# Residue-level notes on a computed minibinder interface with PncC

Target, nicotinamide-nucleotide amidohydrolase PncC from Planctopirus (possibly one domain of it): MPTPLEQAAARLAGKLADSKQRLILAESCTAGLVSATLAQTPGISTWLCGSAVVYQEQTKTTWLGVSPSTLAQYTAISREVAQEMATGVLQLTPQADIAAAITGHLGPHAPIPQDGEVHAAIVFRDTTHLLKSTYWHLPSQVPAENSETLRVWRQHEVARLFLEFVTEQILGPSQNLQ

Starting binder, a 64-residue minibinder: EIRHTIDFTPADEARRKRLTRLILRSEDGERYDRLVARYQRLMARVEAENQAEYEREQRAARGA

In silico complex, binder last:
Amino acid sequence: MPTPLEQAAARLAGKLADSKQRLILAESCTAGLVSATLAQTPGISTWLCGSAVVYQEQTKTTWLGVSPSTLAQYTAISREVAQEMATGVLQLTPQADIAAAITGHLGPHAPIPQDGEVHAAIVFRDTTHLLKSTYWHLPSQVPAENSETLRVWRQHEVARLFLEFVTEQILGPSQNLQ
Amino acid sequence: EIRHTIDFTPADEARRKRLTRLILRSEDGERYDRLVARYQRLMARVEAENQAEYEREQRAARGA
């Protein structure tokens, strides 16, 4: 039985293929898990351009051009940084139609306002001024039937949510337009 | 299922950001405790409102 994470990845892979759109990723807290899970789908190399794992604040700046002043003003765990990660990785990846970025803190030992806080952003090459973003506040406890640590469970959960977010932003022939 | 996605109004997002900044700059003590309590009350309200909206959407999607 595929996991909820694997199912979300398969759905996104199908959506990319159906819409013929190429995706580039910028990952922080998921640390490549999103791209690794997408890579489980045969044929994904046509649609997944890659993933930039920019785990530290300095790497966000040096690899993707995230502004040091944005990091200082909003912290790395912010809508503004997720948006700059997405725009930066799109600018670096000419073949991509879509860029999506995720940054957050999985805890459990984060400051209260950052613990389980995750931001994501998506931008489309054709409409880069229509940047979309979302925010999740992840639970403080693992569901009773799970044996994973909170940090591992949160990483898998938010990777699933991120895949679903990206899928929802991609318009299909019969899904969002009626 | 518990929705983790939070849609903020602009006012609530600004309030969350301000409280976050103040908490991150505070040491322990009464001020820190008050700021954390304010943050937690804000988030509890916003999360409850978002969860209620999600549940309404799920019922509508399943149809009558």

## The site

The binder covers a patch of PncC built from the strand T134 to H137, the loop P111 to Q114, and helix residues including R79, E80, E157 and L161. In the starting design, the binder's N-terminal loop runs along the strand: H4 and I6 make backbone-backbone hydrogen bonds with the target's H137 and Y135, and F8 rests on Y135. On helix 1, E13 pairs with R79, R16 with E117 and K17 with E80, while T20, I23 and L24 cover the P113 loop. Helix 2 adds V36 against I112, Y39 at P113, M43 on Y135 and E47 at H137.

Both the structures and the outcomes below are a prediction model's reading of the interface; nothing here is measured in a laboratory. Each variant is compared with the running best, the design that holds all mutations carried forward so far.

## N-terminal loop, beside H137 and L161

The first variant carries H4->M, and its computed binding goes up, so it becomes the running best. H4 touches W136, P139, E157 and L161 and hydrogen-bonds to E157. M4 keeps the backbone pairing with H137 but contacts only P139 and L161. The side chain thus makes fewer contacts, not more, and the contacts do not explain the gain.

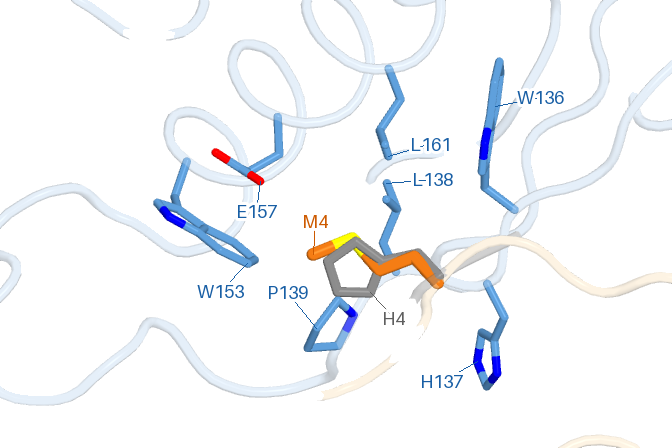
Close-up of H4->M, with the old side chain in gray, the new one in orange and target residues W136, H137, L138, P139, W153, E157 and L161 in blue. The close-ups each come from a single predicted structure, whose polar contacts are dashed; the text follows the consensus of the predictions, so the two can differ.

## Both helices, around P113

The next variant combines E13->F, L24->F and Y39->R, and it falls far behind in the prediction; the running best stays. The mutations replace a salt bridge to R79, a leucine against P111, P113 and Q114, and a tyrosine that hydrogen-bonds to E117 and the backbone of P113. The model finds no reliable placement for the new side chains. Losing the charge pair at R79 may contribute, but the three changes cannot be separated.

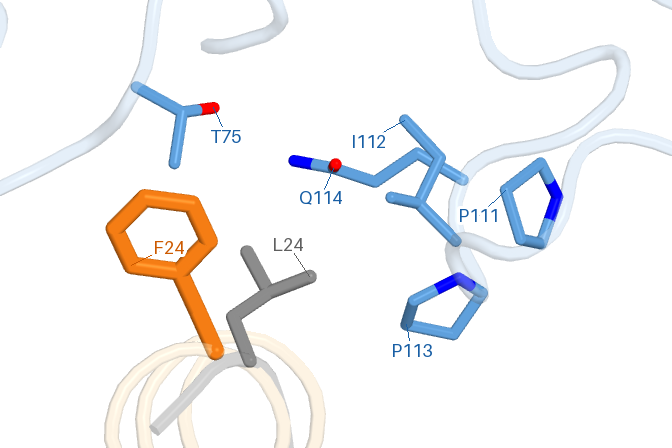
Close-up of L24->F, with target residues T75, P111, I112, P113 and Q114.

R25->E and E47->W come together next, and the pair is predicted to be strongly damaging, so it is not kept. R25 sits at the margin, only just reaching A72, and E47 hydrogen-bonds to H137. Neither replacement holds a steady contact with the target. So little contact is lost that it does not account for so large a drop.

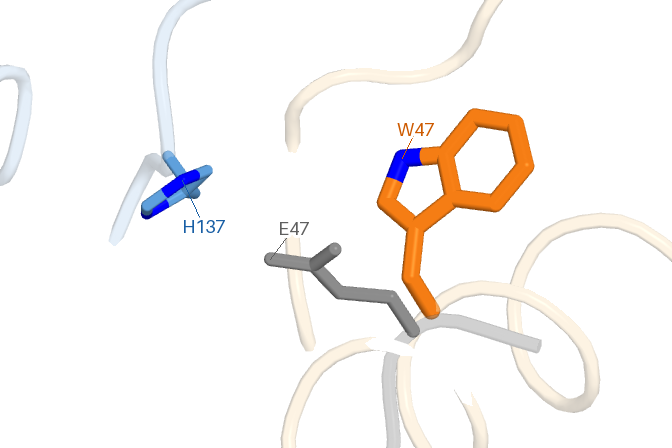
Close-up of E47->W, with target residue H137.

With V36->S and Y39->W, both on helix 2, the variant comes out ahead in the prediction, and both mutations are carried forward. S36 still touches I112, as V36 does. Y39 gives up its hydrogen bonds at P113 and E117, while W39 spreads over I112, P113, E117 and H137. Y32 also gains a hydrogen bond to the backbone of I112. The broad aromatic surface of tryptophan probably suits this patch, though the pair is not tested apart here.

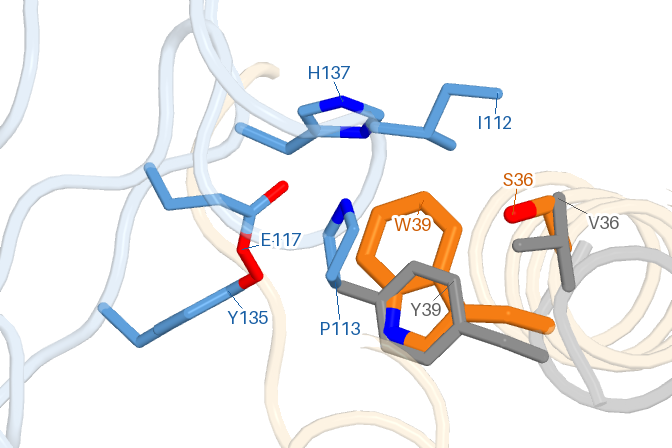
Close-up of Y39->W and V36->S, with target residues I112, P113, E117, Y135 and H137.

## Helix 2 from H137 to its far end, and helix 1 at R79

E47->Q alone is tolerated: predicted affinity is essentially unchanged, and the running best stays as it is. E47 hydrogen-bonds to H137 and lies against it; Q47 only grazes that residue. The model seems to give this polar contact little weight.

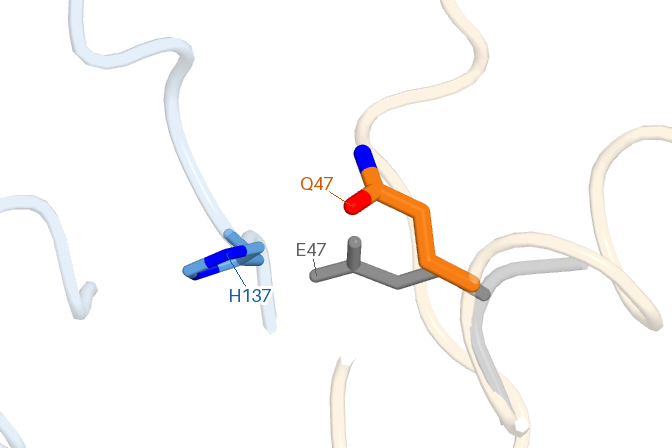
Close-up of E47->Q, with target residue H137.

E13->P on helix 1 and Y32->F on helix 2 form the next variant, which is far inferior by the score and is dropped. E13 pairs with R79, and Y32 hydrogen-bonds to the backbone of I112. Phenylalanine lacks the hydroxyl needed for that bond, and proline is poorly suited to the middle of a helix. Either could matter, but the model gives no dependable pose from which to tell.

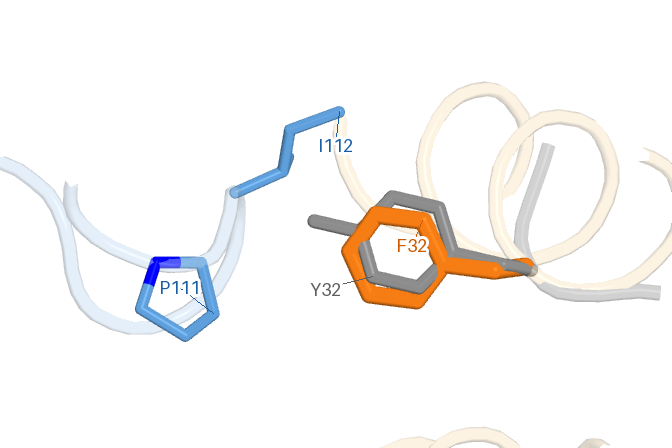
Close-up of Y32->F, with the variant laid onto the earlier design's pose and target residues P111 and I112.

E57->R, near the end of helix 2, leaves computed binding level with the running best, which is retained. Neither the glutamate nor the arginine has a lasting contact with PncC. Even a reversal of charge appears to go unnoticed at this distance.

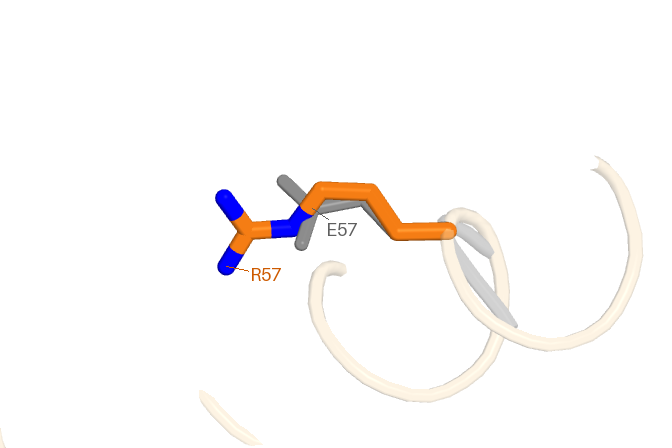
Close-up of E57->R, where no target residue is close enough to be drawn.

## Helix 1, beside Y135

R16->Q is predicted to be neutral and is not carried forward. In the running best, R16 lies against Y135 and no longer shows its starting salt bridge with E117. Q16 scarcely reaches Y135. Nearby, I6 gains contact with H137 while T5 loses contact with W136, and these small shifts may offset one another.

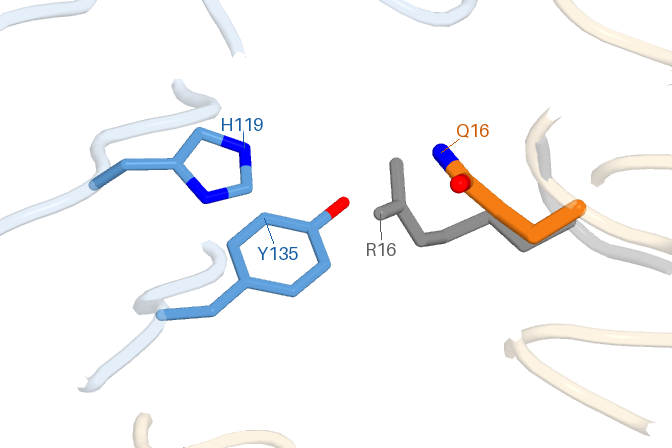
Close-up of R16->Q, with target residues H119 and Y135.

R16->H, at the same position, also scores on a par with the running best, which again stays. H16 keeps the contact with Y135 and adds a hydrogen bond to it. I6 and L24 gain contacts with H137 and P113, and T5 again loses W136. Since arginine, glutamine and histidine all score alike, the side chain here seems to matter little to the model.

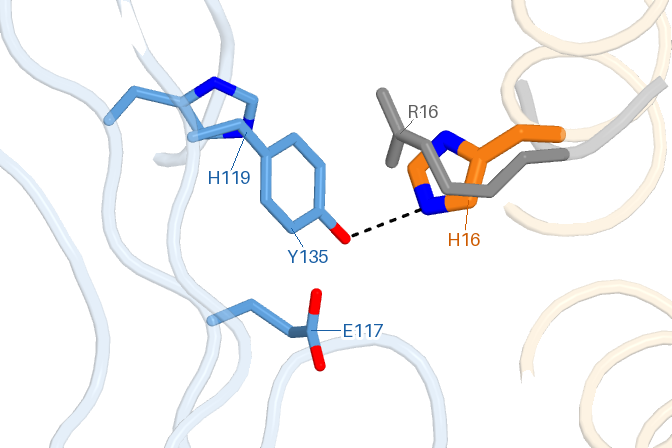
Close-up of R16->H, with target residues E117, H119 and Y135.

## Loop and helices together

T5->S in the loop and L24->F on helix 1 make a variant with far lower predicted affinity, and neither is kept. T5 hydrogen-bonds to W136 and rests on it; S5 has only marginal contact with the strand. F24 actually touches more of the target than L24, adding T75 and P113. Meanwhile Y32 loses its hydrogen bond at I112, and S36 its contact there. The larger ring may disturb helix 2's fit, but the loop change is equally open to blame.

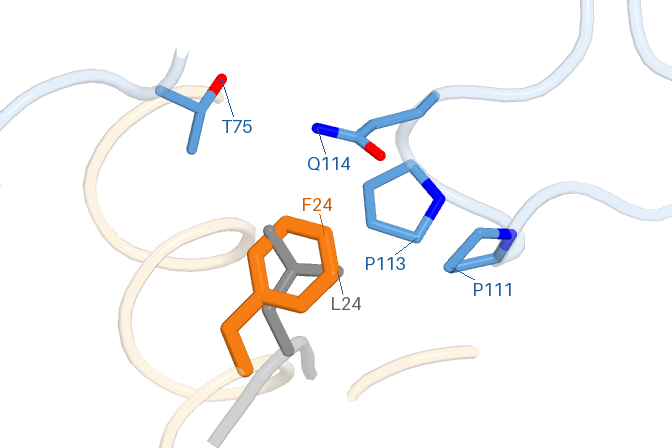
Close-up of L24->F, with target residues T75, P111, P113 and Q114.

K17->R, S36->N and E47->Q together come out behind the running best, which is unchanged. R17 keeps the salt bridge with E80, stays near the like-charged R79 and adds contact with Y74. Q47 keeps a hydrogen bond to H137, and N36 still touches I112, but Y32 loses its bond to the I112 backbone. E47->Q is neutral alone, so suspicion falls on the other two, perhaps on the bulkier, more polar asparagine beside I112.

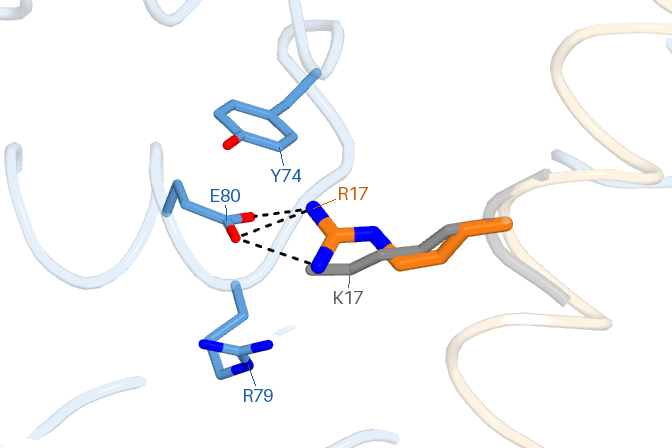
Close-up of K17->R, with target residues Y74, R79 and E80.

F8->N, I23->L and E47->S come next, and computed binding goes down sharply; all three are set aside. F8 rests on Y135, I23 on P113, and E47 bonds to H137. The variant's interface is too uncertain to read contacts from. Swapping an aromatic ring for a small polar group against Y135 is a plausible cost, though not an isolated one.

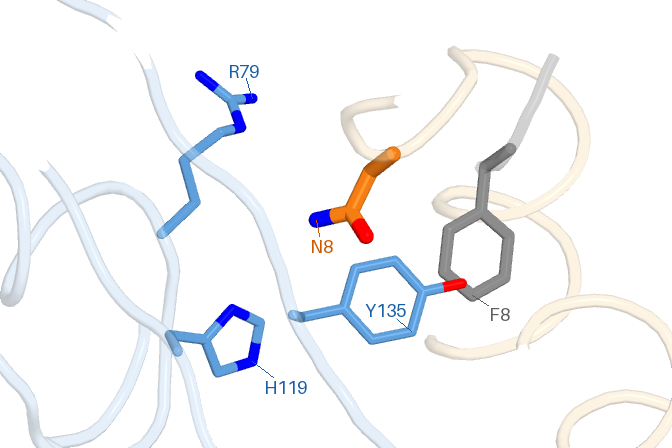
Close-up of F8->N, with target residues R79, H119 and Y135.

E13->Y, K17->Y and W39->Y put three tyrosines into one variant, which is predicted to be severely damaging and is not kept. Y13 touches R79 without a salt bridge, and Y17 trades its pairing with E80 for contacts at Q73 and Y74. Y39 regains a hydrogen bond to E117 but no longer reaches H137. Two charge pairs vanish at once, which may explain much of the fall, though the shares are unknown.

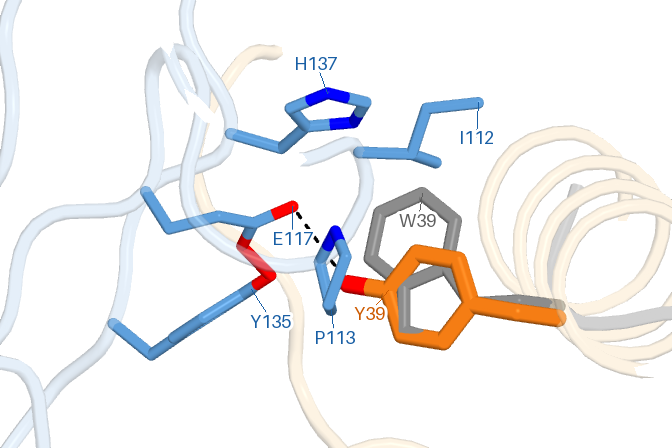
Close-up of W39->Y, with target residues I112, P113, E117, Y135 and H137.

## N-terminal loop, with helix 2 at I112

M4->S makes no real difference to predicted affinity, and M4 stays in the running best. S4 leaves P139 and L161 for W136, yet keeps the backbone hydrogen bond with H137. That shared bond may matter more here than the greasy side chain.

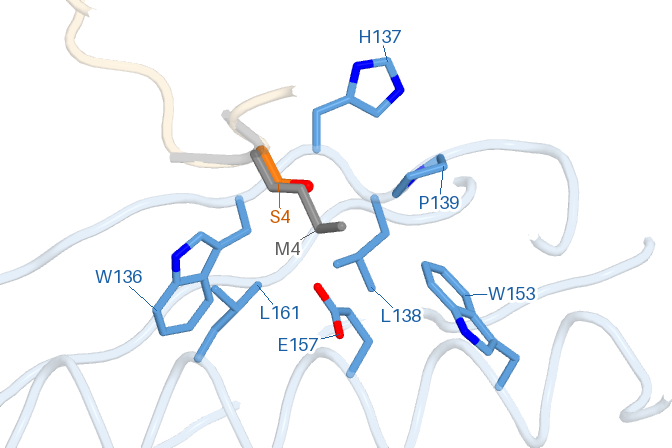
Close-up of M4->S, with target residues W136, H137, L138, P139, W153, E157 and L161.

M4->Q arrives with Q40->E on helix 2, and the pair is inferior by the score, so the running best stands. Q4 holds P139 and L161 and adds a hydrogen bond to E157, while E40 still touches I112. T5 loses its contact with W136. A new negative charge beside the nonpolar I112 is one possible cost, but the pair leaves the cause open.

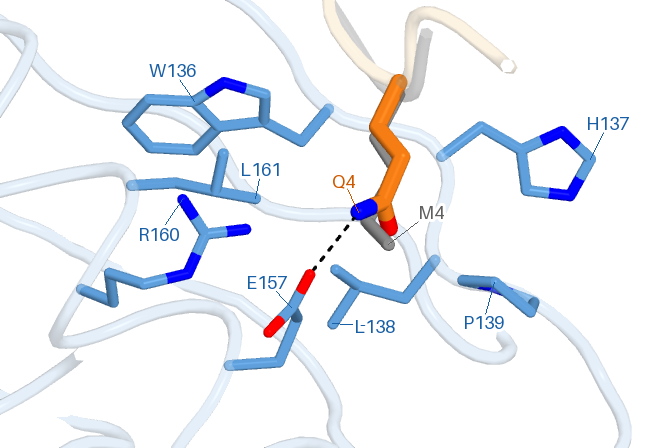
Close-up of M4->Q, with target residues W136, H137, L138, P139, E157, R160 and L161.

## Helix 1 at Y135 and E80, with helix 2 at H137

R16->Q, K17->R and E47->Q together are predicted to be advantageous, and all three are carried forward. R17 keeps the salt bridge with E80 and adds Y74, while Q16 and Q47 largely let go of Y135 and H137. I6 and L24 gain contacts with H137 and P113. The other two mutations are neutral alone, so K17->R may bring the gain, but no variant tests it by itself.

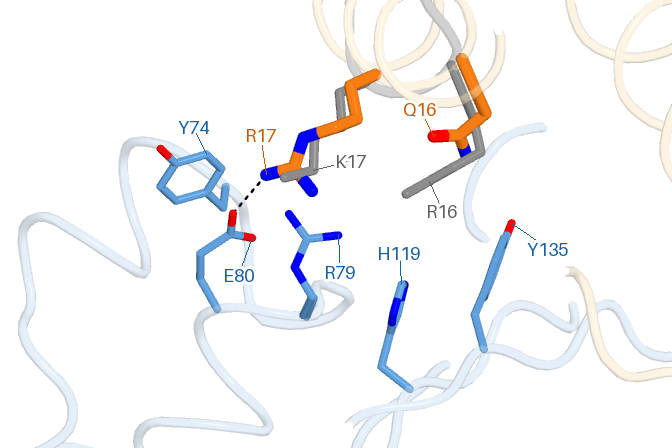
Close-up of K17->R and R16->Q, with target residues Y74, R79, E80, H119 and Y135.

## Helix 1, against P113

I23->E is predicted to be highly damaging, and I23 is retained. The isoleucine rests on P113; with glutamate there, the model no longer settles on a trustworthy interface. A charged group is a poor match for this nonpolar contact, and here a single mutation carries the whole effect.

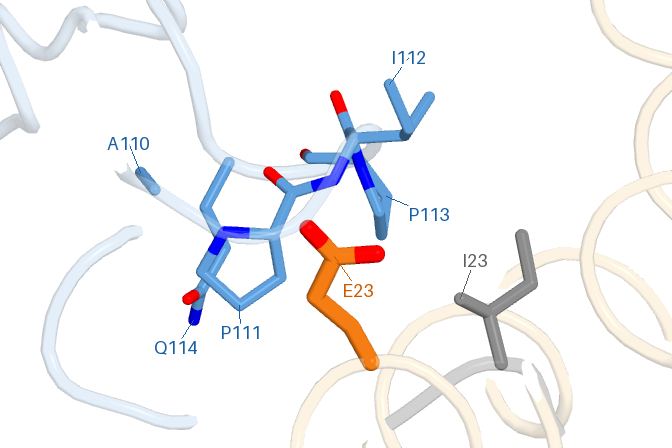
Close-up of I23->E, with the variant laid onto the earlier design's pose and target residues A110, P111, I112, P113 and Q114.

## The final design

The overall best is the variant with R16->Q, K17->R and E47->Q, built on H4->M, V36->S and Y39->W. Its predicted affinity is far higher than the starting design's, and its modelled interface is confident.

Final binder: EIRMTIDFTPADEARQRRLTRLILRSEDGERYDRLSARWQRLMARVQAENQAEYEREQRAARGA

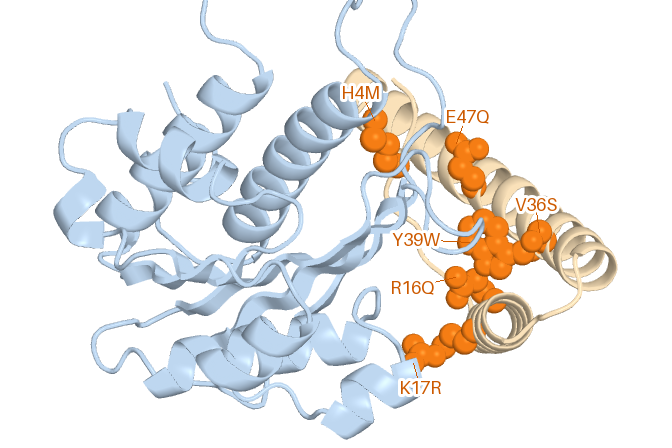
The whole final complex, with the target in pale blue, the binder in pale orange and the side chains that differ from the start as orange spheres.

## What this target wants from a binder

The predictions favor a loop that pairs with the H137 and Y135 backbones. At position 4, methionine scores above histidine and level with serine, so no single side chain is required. An aromatic residue at position 8 suits Y135, though its loss is tested only in company.

Around P113 and I112, the predictions favor nonpolar cover. I23 is the clearest case: glutamate there is computed to be very costly. L24 looks better left as leucine, and a broad tryptophan at 39 looks useful, but both lessons come from combined mutations. A small residue at 36 and a tyrosine at 32 that can bond to the I112 backbone fit the same pattern, with the same doubt.

Charge appears to matter at R79 and E80. An acid at 13 and a base at 17, perhaps arginine, match them, and every variant that removes either charge scores far worse, always alongside other changes. Positions 16, 47 and 57 are more forgiving: their single mutations are predicted to be neutral. What the predictions advise against is charge facing P113 and the loss of the charge pairs on helix 1.